# Design review: a minibinder for a putative Rhodospirillales DNA-binding protein

This site posed a problem of mixed chemistry. On a putative DNA-binding protein from Rhodospirillales, possibly represented here by a single domain, it set a nonpolar helical patch beside several arginines, a glutamate and a short loop. A binder had to cover the patch while accommodating the charged and polar groups around it. All structures and outcomes described here come from a structure prediction model, and real binding may differ.

Target sequence: MLYTAPEICRRVGERVRTLRLARGLSQSVLAERAGVSFSTYRRLEATGQVSFADIVRTAIALRAEDALLELFPAPEYATLNEALKQTAPGPRRAPRRRKGADECA

Starting design, 66 residues: SSRIEELKREAYELIRELKSMKMEEKTKELVETLEKLLKSDDGDEQDFEDIVELLEKILEKVKASS

A model of the two together, with the target as the first chain:
Amino acid sequence: MLYTAPEICRRVGERVRTLRLARGLSQSVLAERAGVSFSTYRRLEATGQVSFADIVRTAIALRAEDALLELFPAPEYATLNEALKQTAPGPRRAPRRRKGADECA
Amino acid sequence: SSRIEELKREAYELIRELKSMKMEEKTKELVETLEKLLKSDDGDEQDFEDIVELLEKILEKVKASS
Repeated sequence: MLYTAPEICRRVGERVRTLRLARGLSQSVLAERAGVSFSTYRRLEATGQVSFADIVRTAIALRAEDALLELFPAPEYATLNEALKQTAPGPRRAPRRRKGADECA
Repeated sequence: SSRIEELKREAYELIRELKSMKMEEKTKELVETLEKLLKSDDGDEQDFEDIVELLEKILEKVKASS
């Protein structure tokens, strides 16, 4: 099955609506909490065709932003082997003088 | 306004029918959450349409499980 962009947007809007209802929130209350205008919020639920920033604001208000933080992961950071290769075993030779100084009040 | 009153009446009828049936605890919590939203002053016609539609789906699922 191939999805068009409008279809994906609509599906996201439907998922937002379902989550909002499961949290017992009206459209007006959620829009206010997200800092999104009521008209923009209604368009989000109906079509999903709003700015990405407004989608992020809404996700934060629903405490659902974690999935967005995983969107488009960098290929070099997606594997443990790549991360380990980029992180040299440097702490054996770490300069130690600054770590102790930062702990003093 | 008469549309909102009709939607609320439909929602309360669905809730009453659901409360007469055995429901899983998570389903019961969802119905109670929707009932609280239905009673709040925050909702508009679209919210009540959404509530009715979801309650209808819940009722069909509960009937299919009985």

In the starting model, the binder's second helix laid Leu30 against target Ala22, Leu34 against Leu21, and Leu37 along the Gly24–Leu25–Ser26 loop. Binder Asp42, in a loop of its own, made backbone hydrogen bonds with target Ser26 and Ser28 and touched Val29. The third helix presented Gln46, Asp47, Asp50 and Leu54 to a surface that included target Arg17, Arg20, Leu21 and Gln27.

Each variant was one mutation of the working design, meaning the best so far, and was compared with it.

## 1. Leu37 to Asn

Changing Leu37 to Asn in the second helix was predicted to weaken binding. The leucine had rested on target Gly24, Leu25 and Ser26, whereas asparagine hydrogen-bonded to the backbone of Leu21. Other contacts shifted too, and binder Asp50 lost its salt bridge to target Arg20. The new hydrogen bond apparently did not make up for the lost cover over the loop, and Leu37 stayed.

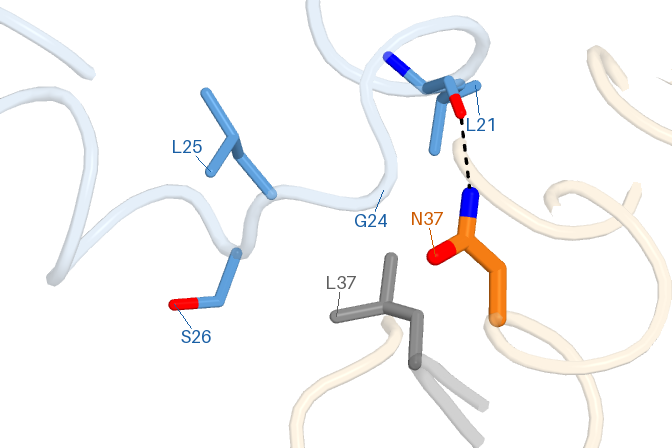
Leu37 to Asn, with the old side chain in gray, the new one in orange, and target Leu21, Gly24, Leu25 and Ser26 in blue. Only one of the repeated predictions is pictured each time, with dashes for its possible hydrogen bonds; the discussion ignores those that don't recur across predictions.

## 2. Leu34 to Glu

With Leu34 changed to Glu, the binder was predicted to bind much more weakly. Leu34 had packed from the second helix against target Leu21, and the variant could not be placed reliably on the target. A carboxylate is costly to strip of water, and a leucine offers it nothing in return, which probably explained the loss.

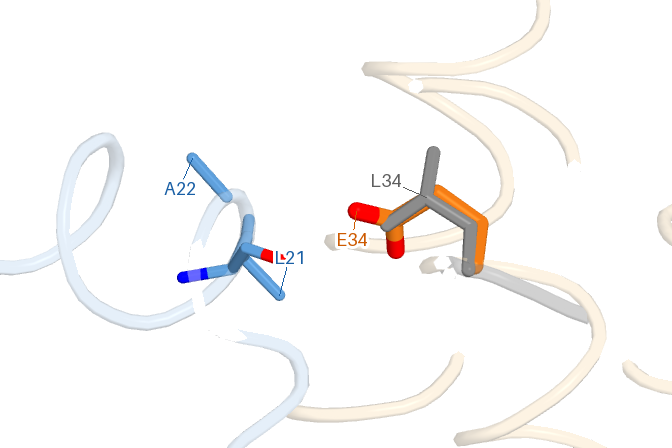
Leu34 to Glu, laid onto the earlier design's pose, beside target Leu21 and Ala22.

## 3. Ile51 to Phe

Ile51 to Phe, in the third helix, also gave a far weaker predicted binder. Isoleucine had only grazed target Leu21, and the model found no convincing arrangement with phenylalanine. So slight a contact explained little, although the larger ring may have crowded the interface or disturbed the binder's own helices.

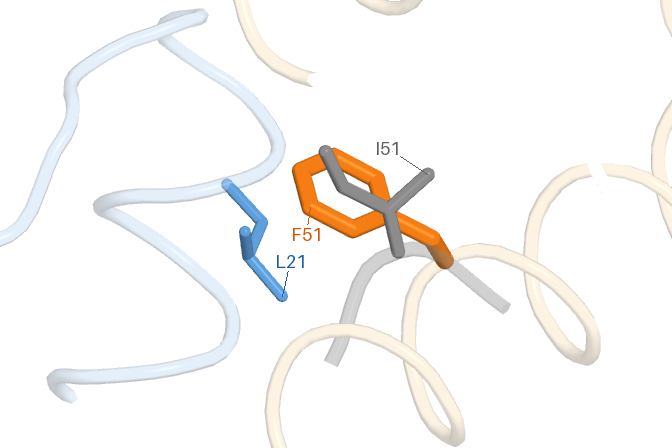
Ile51 to Phe near target Leu21.

## 4. Asp50 to Trp

The variant carrying Asp50 to Trp was predicted to bind more weakly. From the third helix, the aspartate had formed salt bridges with target Arg17 and Arg20 and packed against Arg17 and Leu21, while lying close to the like charge of Glu45. Tryptophan left the binding mode uncertain. Its large ring may not have fitted, but this variant alone could not separate added bulk from lost charge.

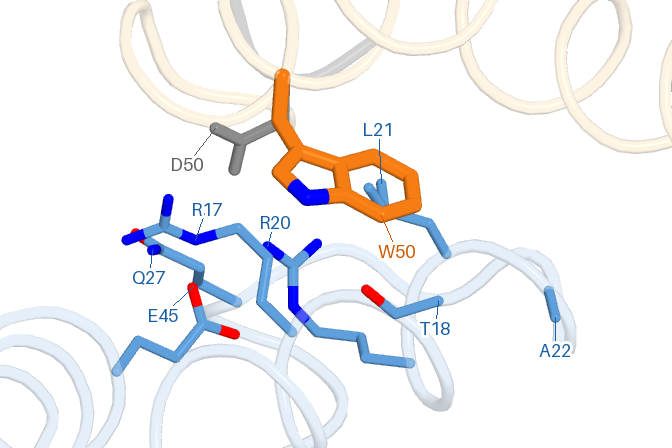
Asp50 to Trp, laid onto the earlier design's pose, with target Arg17, Thr18, Arg20, Leu21, Ala22, Gln27 and Glu45.

## 5. Asp47 to Gln

Predicted binding fell steeply when Asp47, in the third helix, became Gln. The aspartate had paired with target Arg20, packed on Ser26 and hydrogen-bonded to the backbone of Gln27. No dependable complex emerged with glutamine. Being both neutral and longer, it probably could not reproduce that compact network.

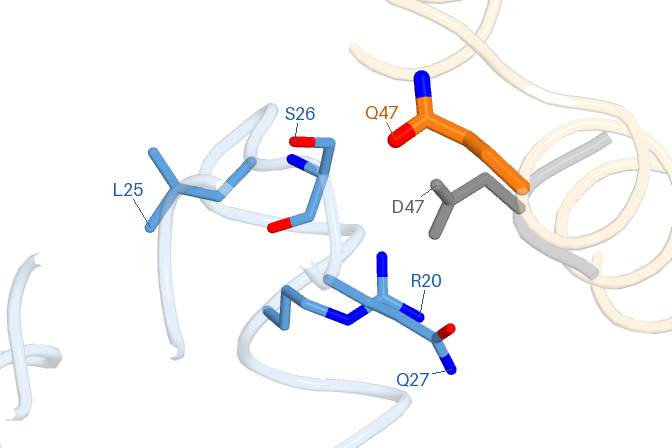
Asp47 to Gln among target Arg20, Leu25, Ser26 and Gln27.

## 6. Asp41 to Pro

Asp41 to Pro was predicted to make the binder bind far more weakly. This loop residue had no persistent contact with the target, and the variant had no well-defined placement, so contacts offered no explanation. Proline restricts the backbone and may have reshaped the loop carrying binder Asp42. The starting sequence remained the working design.

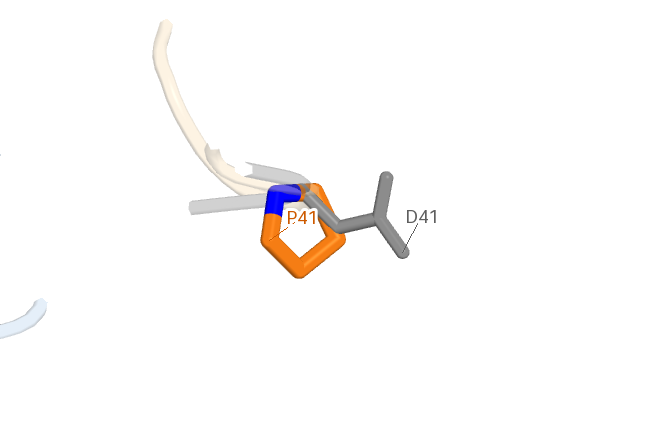
Asp41 to Pro, laid onto the earlier design's pose, with no target residue close enough to be drawn.

## 7. Gln46 to Asp

Replacing Gln46 with Asp gave a variant predicted to bind more tightly. Glutamine, early in the third helix, had simply leaned on target Gln27, while aspartate formed a salt bridge with Arg42. A negative charge plausibly suited this arginine-rich part of the surface better than a neutral amide. The mutation entered the working design.

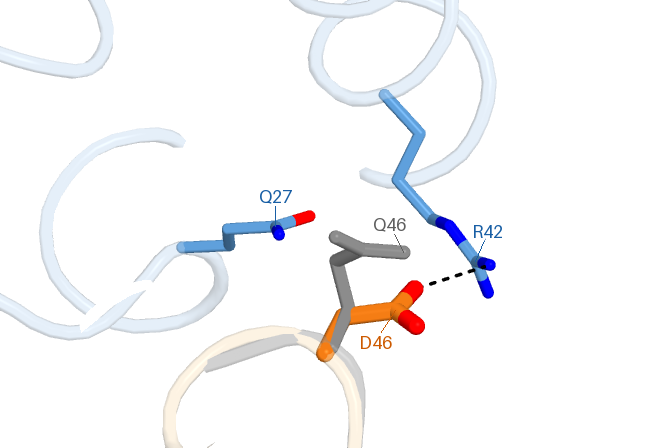
Gln46 to Asp with target Gln27 and Arg42.

## 8. Leu54 to Tyr

Leu54 to Tyr, farther along the third helix, was predicted to tighten binding. Leucine had packed on target Leu21, and tyrosine kept that contact while extending to Thr18. The broad ring probably covered more of the target helix. Tyr54 was carried forward with Asp46.

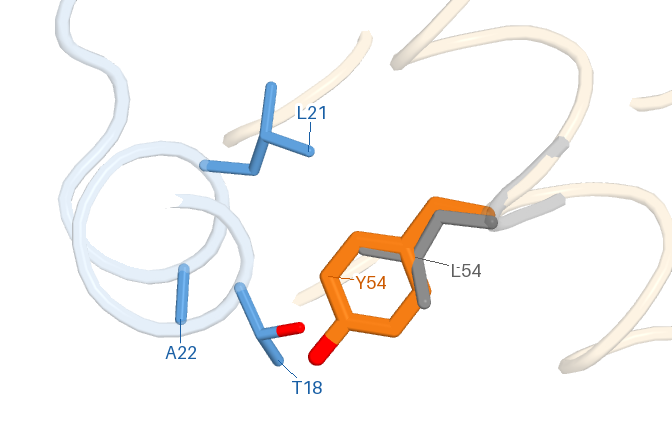
Leu54 to Tyr beside target Thr18, Leu21 and Ala22.

## 9. Tyr54 to Lys

When Tyr54 became Lys, the binder was predicted to bind much more weakly. The ring had lain against target Thr18 and Leu21, and without it the model did not settle on a complex. Lysine's thin, flexible chain was probably poor cover for this patch, and its positive charge may have been unwelcome near the target's arginines. Tyr54 stayed.

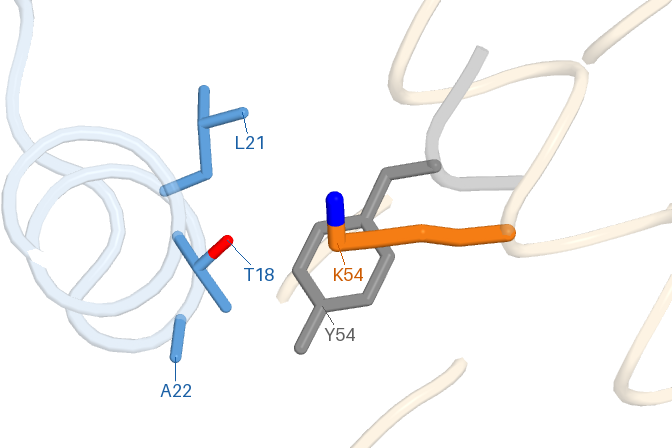
Tyr54 to Lys beside target Thr18, Leu21 and Ala22.

## 10. Asp47 to Gly

Asp47 to Gly brought a large drop in predicted binding. In this working design, the aspartate hydrogen-bonded to the side chain as well as the backbone of target Gln27, besides pairing with Arg20 and touching Ser26. Glycine removed the group responsible, and the binder's position became uncertain. The earlier loss with glutamine therefore seemed to involve more than crowding.

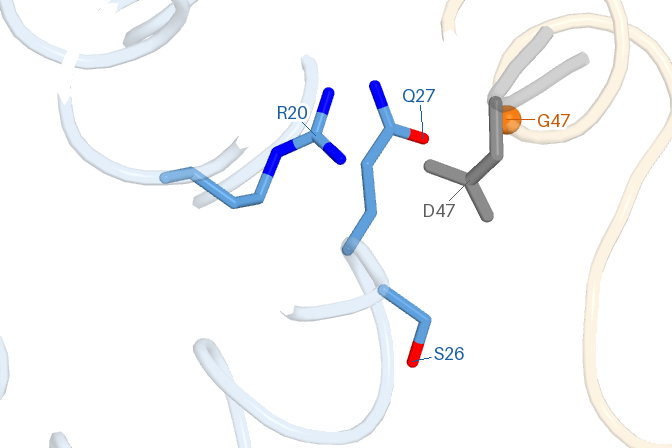
Gly in place of Asp47, with target Arg20, Ser26 and Gln27.

## 11. Asp50 to Tyr

The Asp50 to Tyr variant was predicted to bind far more weakly. Asp50 had still paired with target Arg17 and Arg20 and touched Leu21, whereas tyrosine yielded no trustworthy complex. As with tryptophan, a large ring seemed hard to accommodate here, though the loss of charge remained a possible cause.

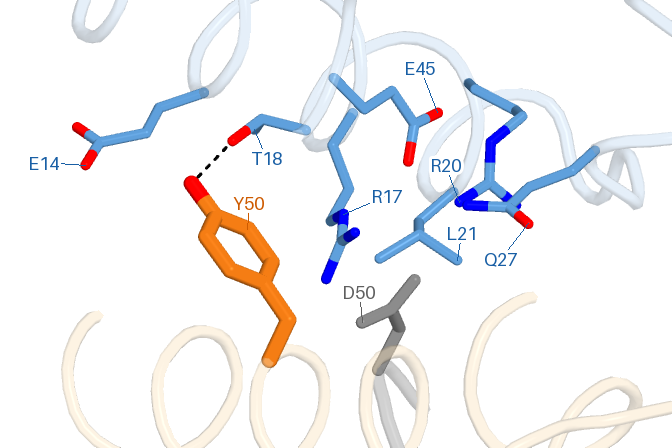
Asp50 to Tyr with target Glu14, Arg17, Thr18, Arg20, Leu21, Gln27 and Glu45.

## 12. Gly43 to Gln

Changing Gly43 to Gln in the binder's loop sharply weakened predicted binding. Glycine had scarcely reached target Ser26. Glutamine packed against it, and binder Asp42 gained hydrogen bonds to Ser26 and Ser28. However, binder Leu37 and Asp47 both lost their packing on Ser26, and Asp42 left Val29. The added side chain may have displaced its neighbors, or the loop may have needed glycine's backbone freedom. Gly43 was kept.

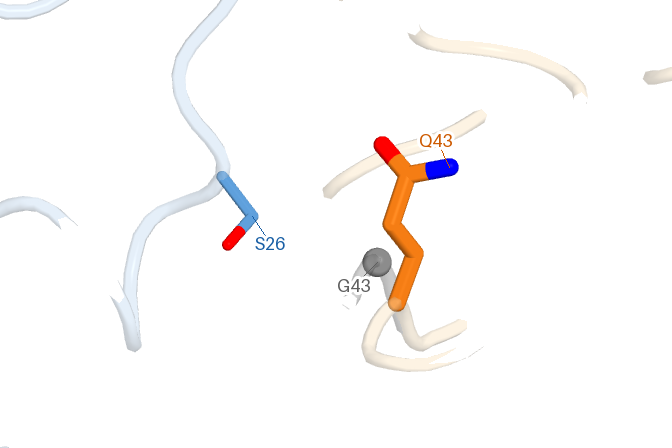
Gly43 to Gln next to target Ser26.

## 13. Asp47 to Glu

With Asp47 changed to Glu, the binder was predicted to bind much more weakly. Glutamate preserved the salt bridge to target Arg20 and the hydrogen bond to the Gln27 backbone. It lost the contact with Ser26, and packed on Gln27 instead of hydrogen-bonding to its side chain. Binder Asp42 also lost contacts with target Ser28 and Val29, and Asp50 with Leu21. Charge alone was evidently insufficient, and the extra methylene may have pushed the surfaces out of register.

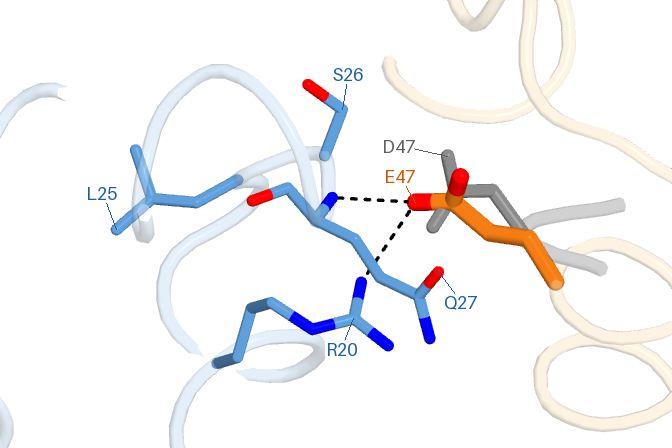
Asp47 to Glu among target Arg20, Leu25, Ser26 and Gln27.

## 14. Asp50 to Gly

Asp50 to Gly was predicted to bind more tightly. Glycine gave up the salt bridges to target Arg17 and Arg20 and only brushed Arg17 and Leu21, but it also removed a negative charge from beside target Glu45. Binder Asp46 switched its salt bridge from Arg42 to Arg17, and gained a backbone hydrogen bond with Arg17 and a hydrogen bond to Gln27. Binder Asp42 lost its backbone hydrogen bond with Ser28.

The likely reading was that a vacancy at position 50 let Asp46 take over Arg17. Since tryptophan, tyrosine and glycine all removed the charge, bulk became the better explanation for the losses with the rings. Gly50 joined Asp46 and Tyr54 in the working design.

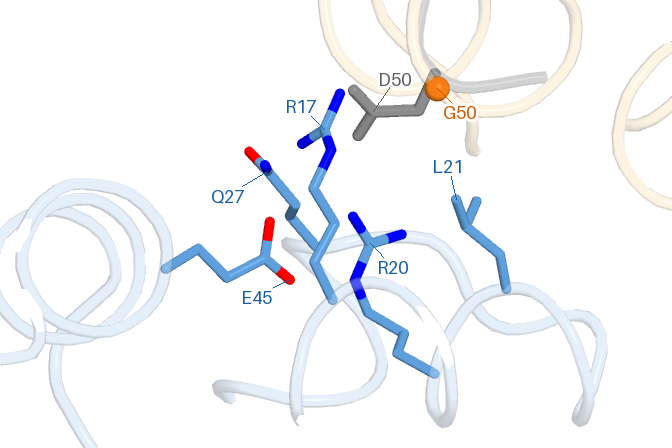
Asp50 to Gly with target Arg17, Arg20, Leu21, Gln27 and Glu45.

## 15. Tyr54 to Phe

Tyr54 to Phe left predicted binding about the same. Tyrosine by then packed on target Ala22 as well as Thr18 and Leu21, and phenylalanine covered the same residues. This suggested that the ring mattered and the hydroxyl added little. The working design kept Tyr54.

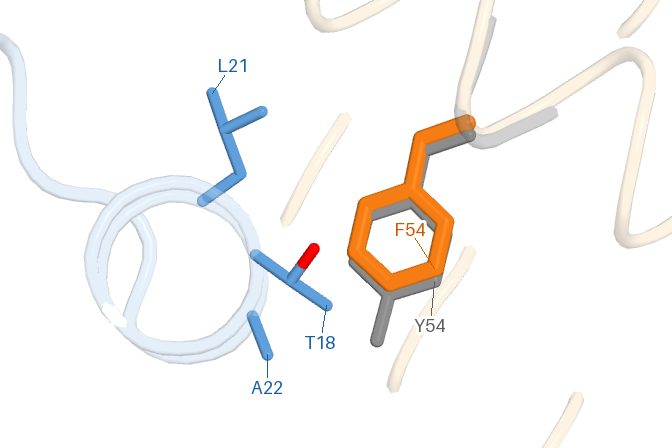
Tyr54 to Phe beside target Thr18, Leu21 and Ala22.

## 16. Asp47 to His

Substituting His for Asp47 was predicted to weaken binding greatly. Histidine made a hydrogen bond to target Arg20 in place of the salt bridge, and lost the contacts with Ser26 and the Gln27 backbone. Binder Leu37 traded Ser26 for Leu21 and Asp44 reached Gln27, while Asp42 left Val29 and Asp46 lost its backbone hydrogen bond with Arg17. A bulkier, largely neutral ring apparently could not stand in for the short carboxylate, and Asp47 remained.

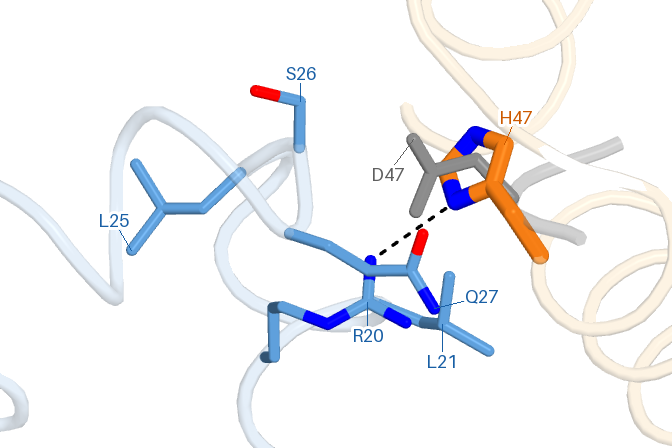
Asp47 to His among target Arg20, Leu21, Leu25, Ser26 and Gln27.

## 17. Thr33 to Ala

Thr33 to Ala, in the second helix, made no appreciable difference to predicted binding. Threonine had packed on target Arg23, while alanine only skimmed the stretch from Leu21 to Gly24. The threonine's contact seemed to contribute little, and the working design was unchanged.

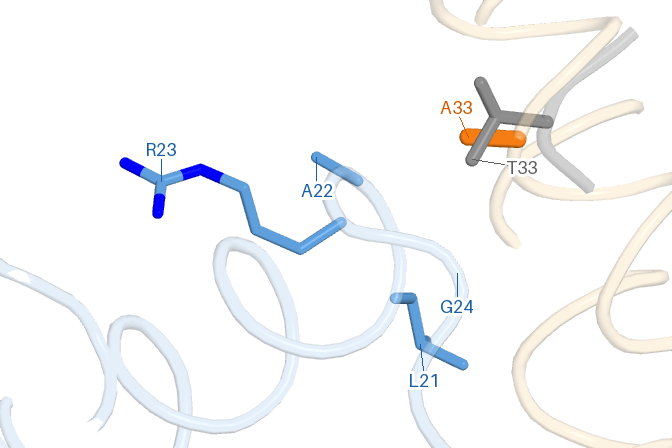
Thr33 to Ala near target Leu21, Ala22, Arg23 and Gly24.

## The resulting design

The best design was variant 14, which combined Gln46 to Asp, Leu54 to Tyr and Asp50 to Gly. It was predicted to bind much more tightly than the start, and its interface was modelled with confidence.

Final sequence: SSRIEELKREAYELIRELKSMKMEEKTKELVETLEKLLKSDDGDEDDFEGIVEYLEKILEKVKASS

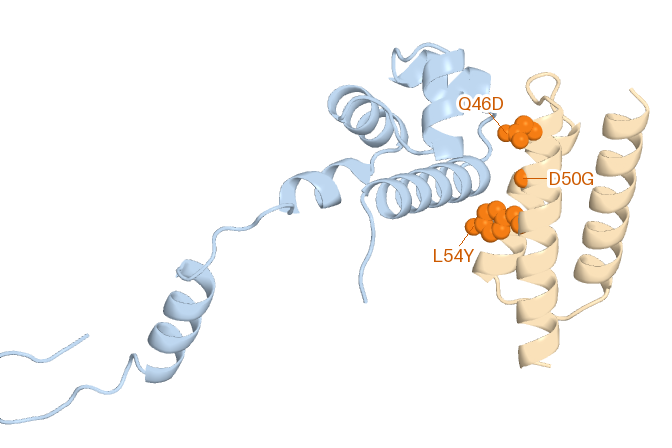
The final complex, with the target in pale blue, the binder in pale orange, and the side chains that differ from the start as orange spheres.

## What the predictions favored at this site

The predictions favored nonpolar cover over the target's helical patch and loop. That meant leucine at binder position 34 against target Leu21, leucine at 37 along Gly24 to Ser26, and an aromatic ring, Tyr or Phe, at 54 over Thr18, Leu21 and Ala22. Binder Leu30 also packed on target Ala22 but was never varied, while position 33 accepted either Thr or Ala.

On the polar side, they favored short, well-placed acids. Binder Asp47 linked target Arg20, Ser26 and Gln27, and none of Gln, Gly, Glu or His could replace it. Binder Asp46 paired with target Arg17 and hydrogen-bonded to Gln27, despite lying near Glu45. In the binder's loop, Asp44 paired with target Arg42 and Asp42 touched Val29, though neither was tested. Position 50 did best as glycine, even at the cost of its salt bridges.

The changes to avoid, on these predictions, were polar or charged residues at binder positions 34, 37 and 54, large rings at 50 and 51, proline at 41, glutamine in place of Gly43, and any departure from aspartate at 47.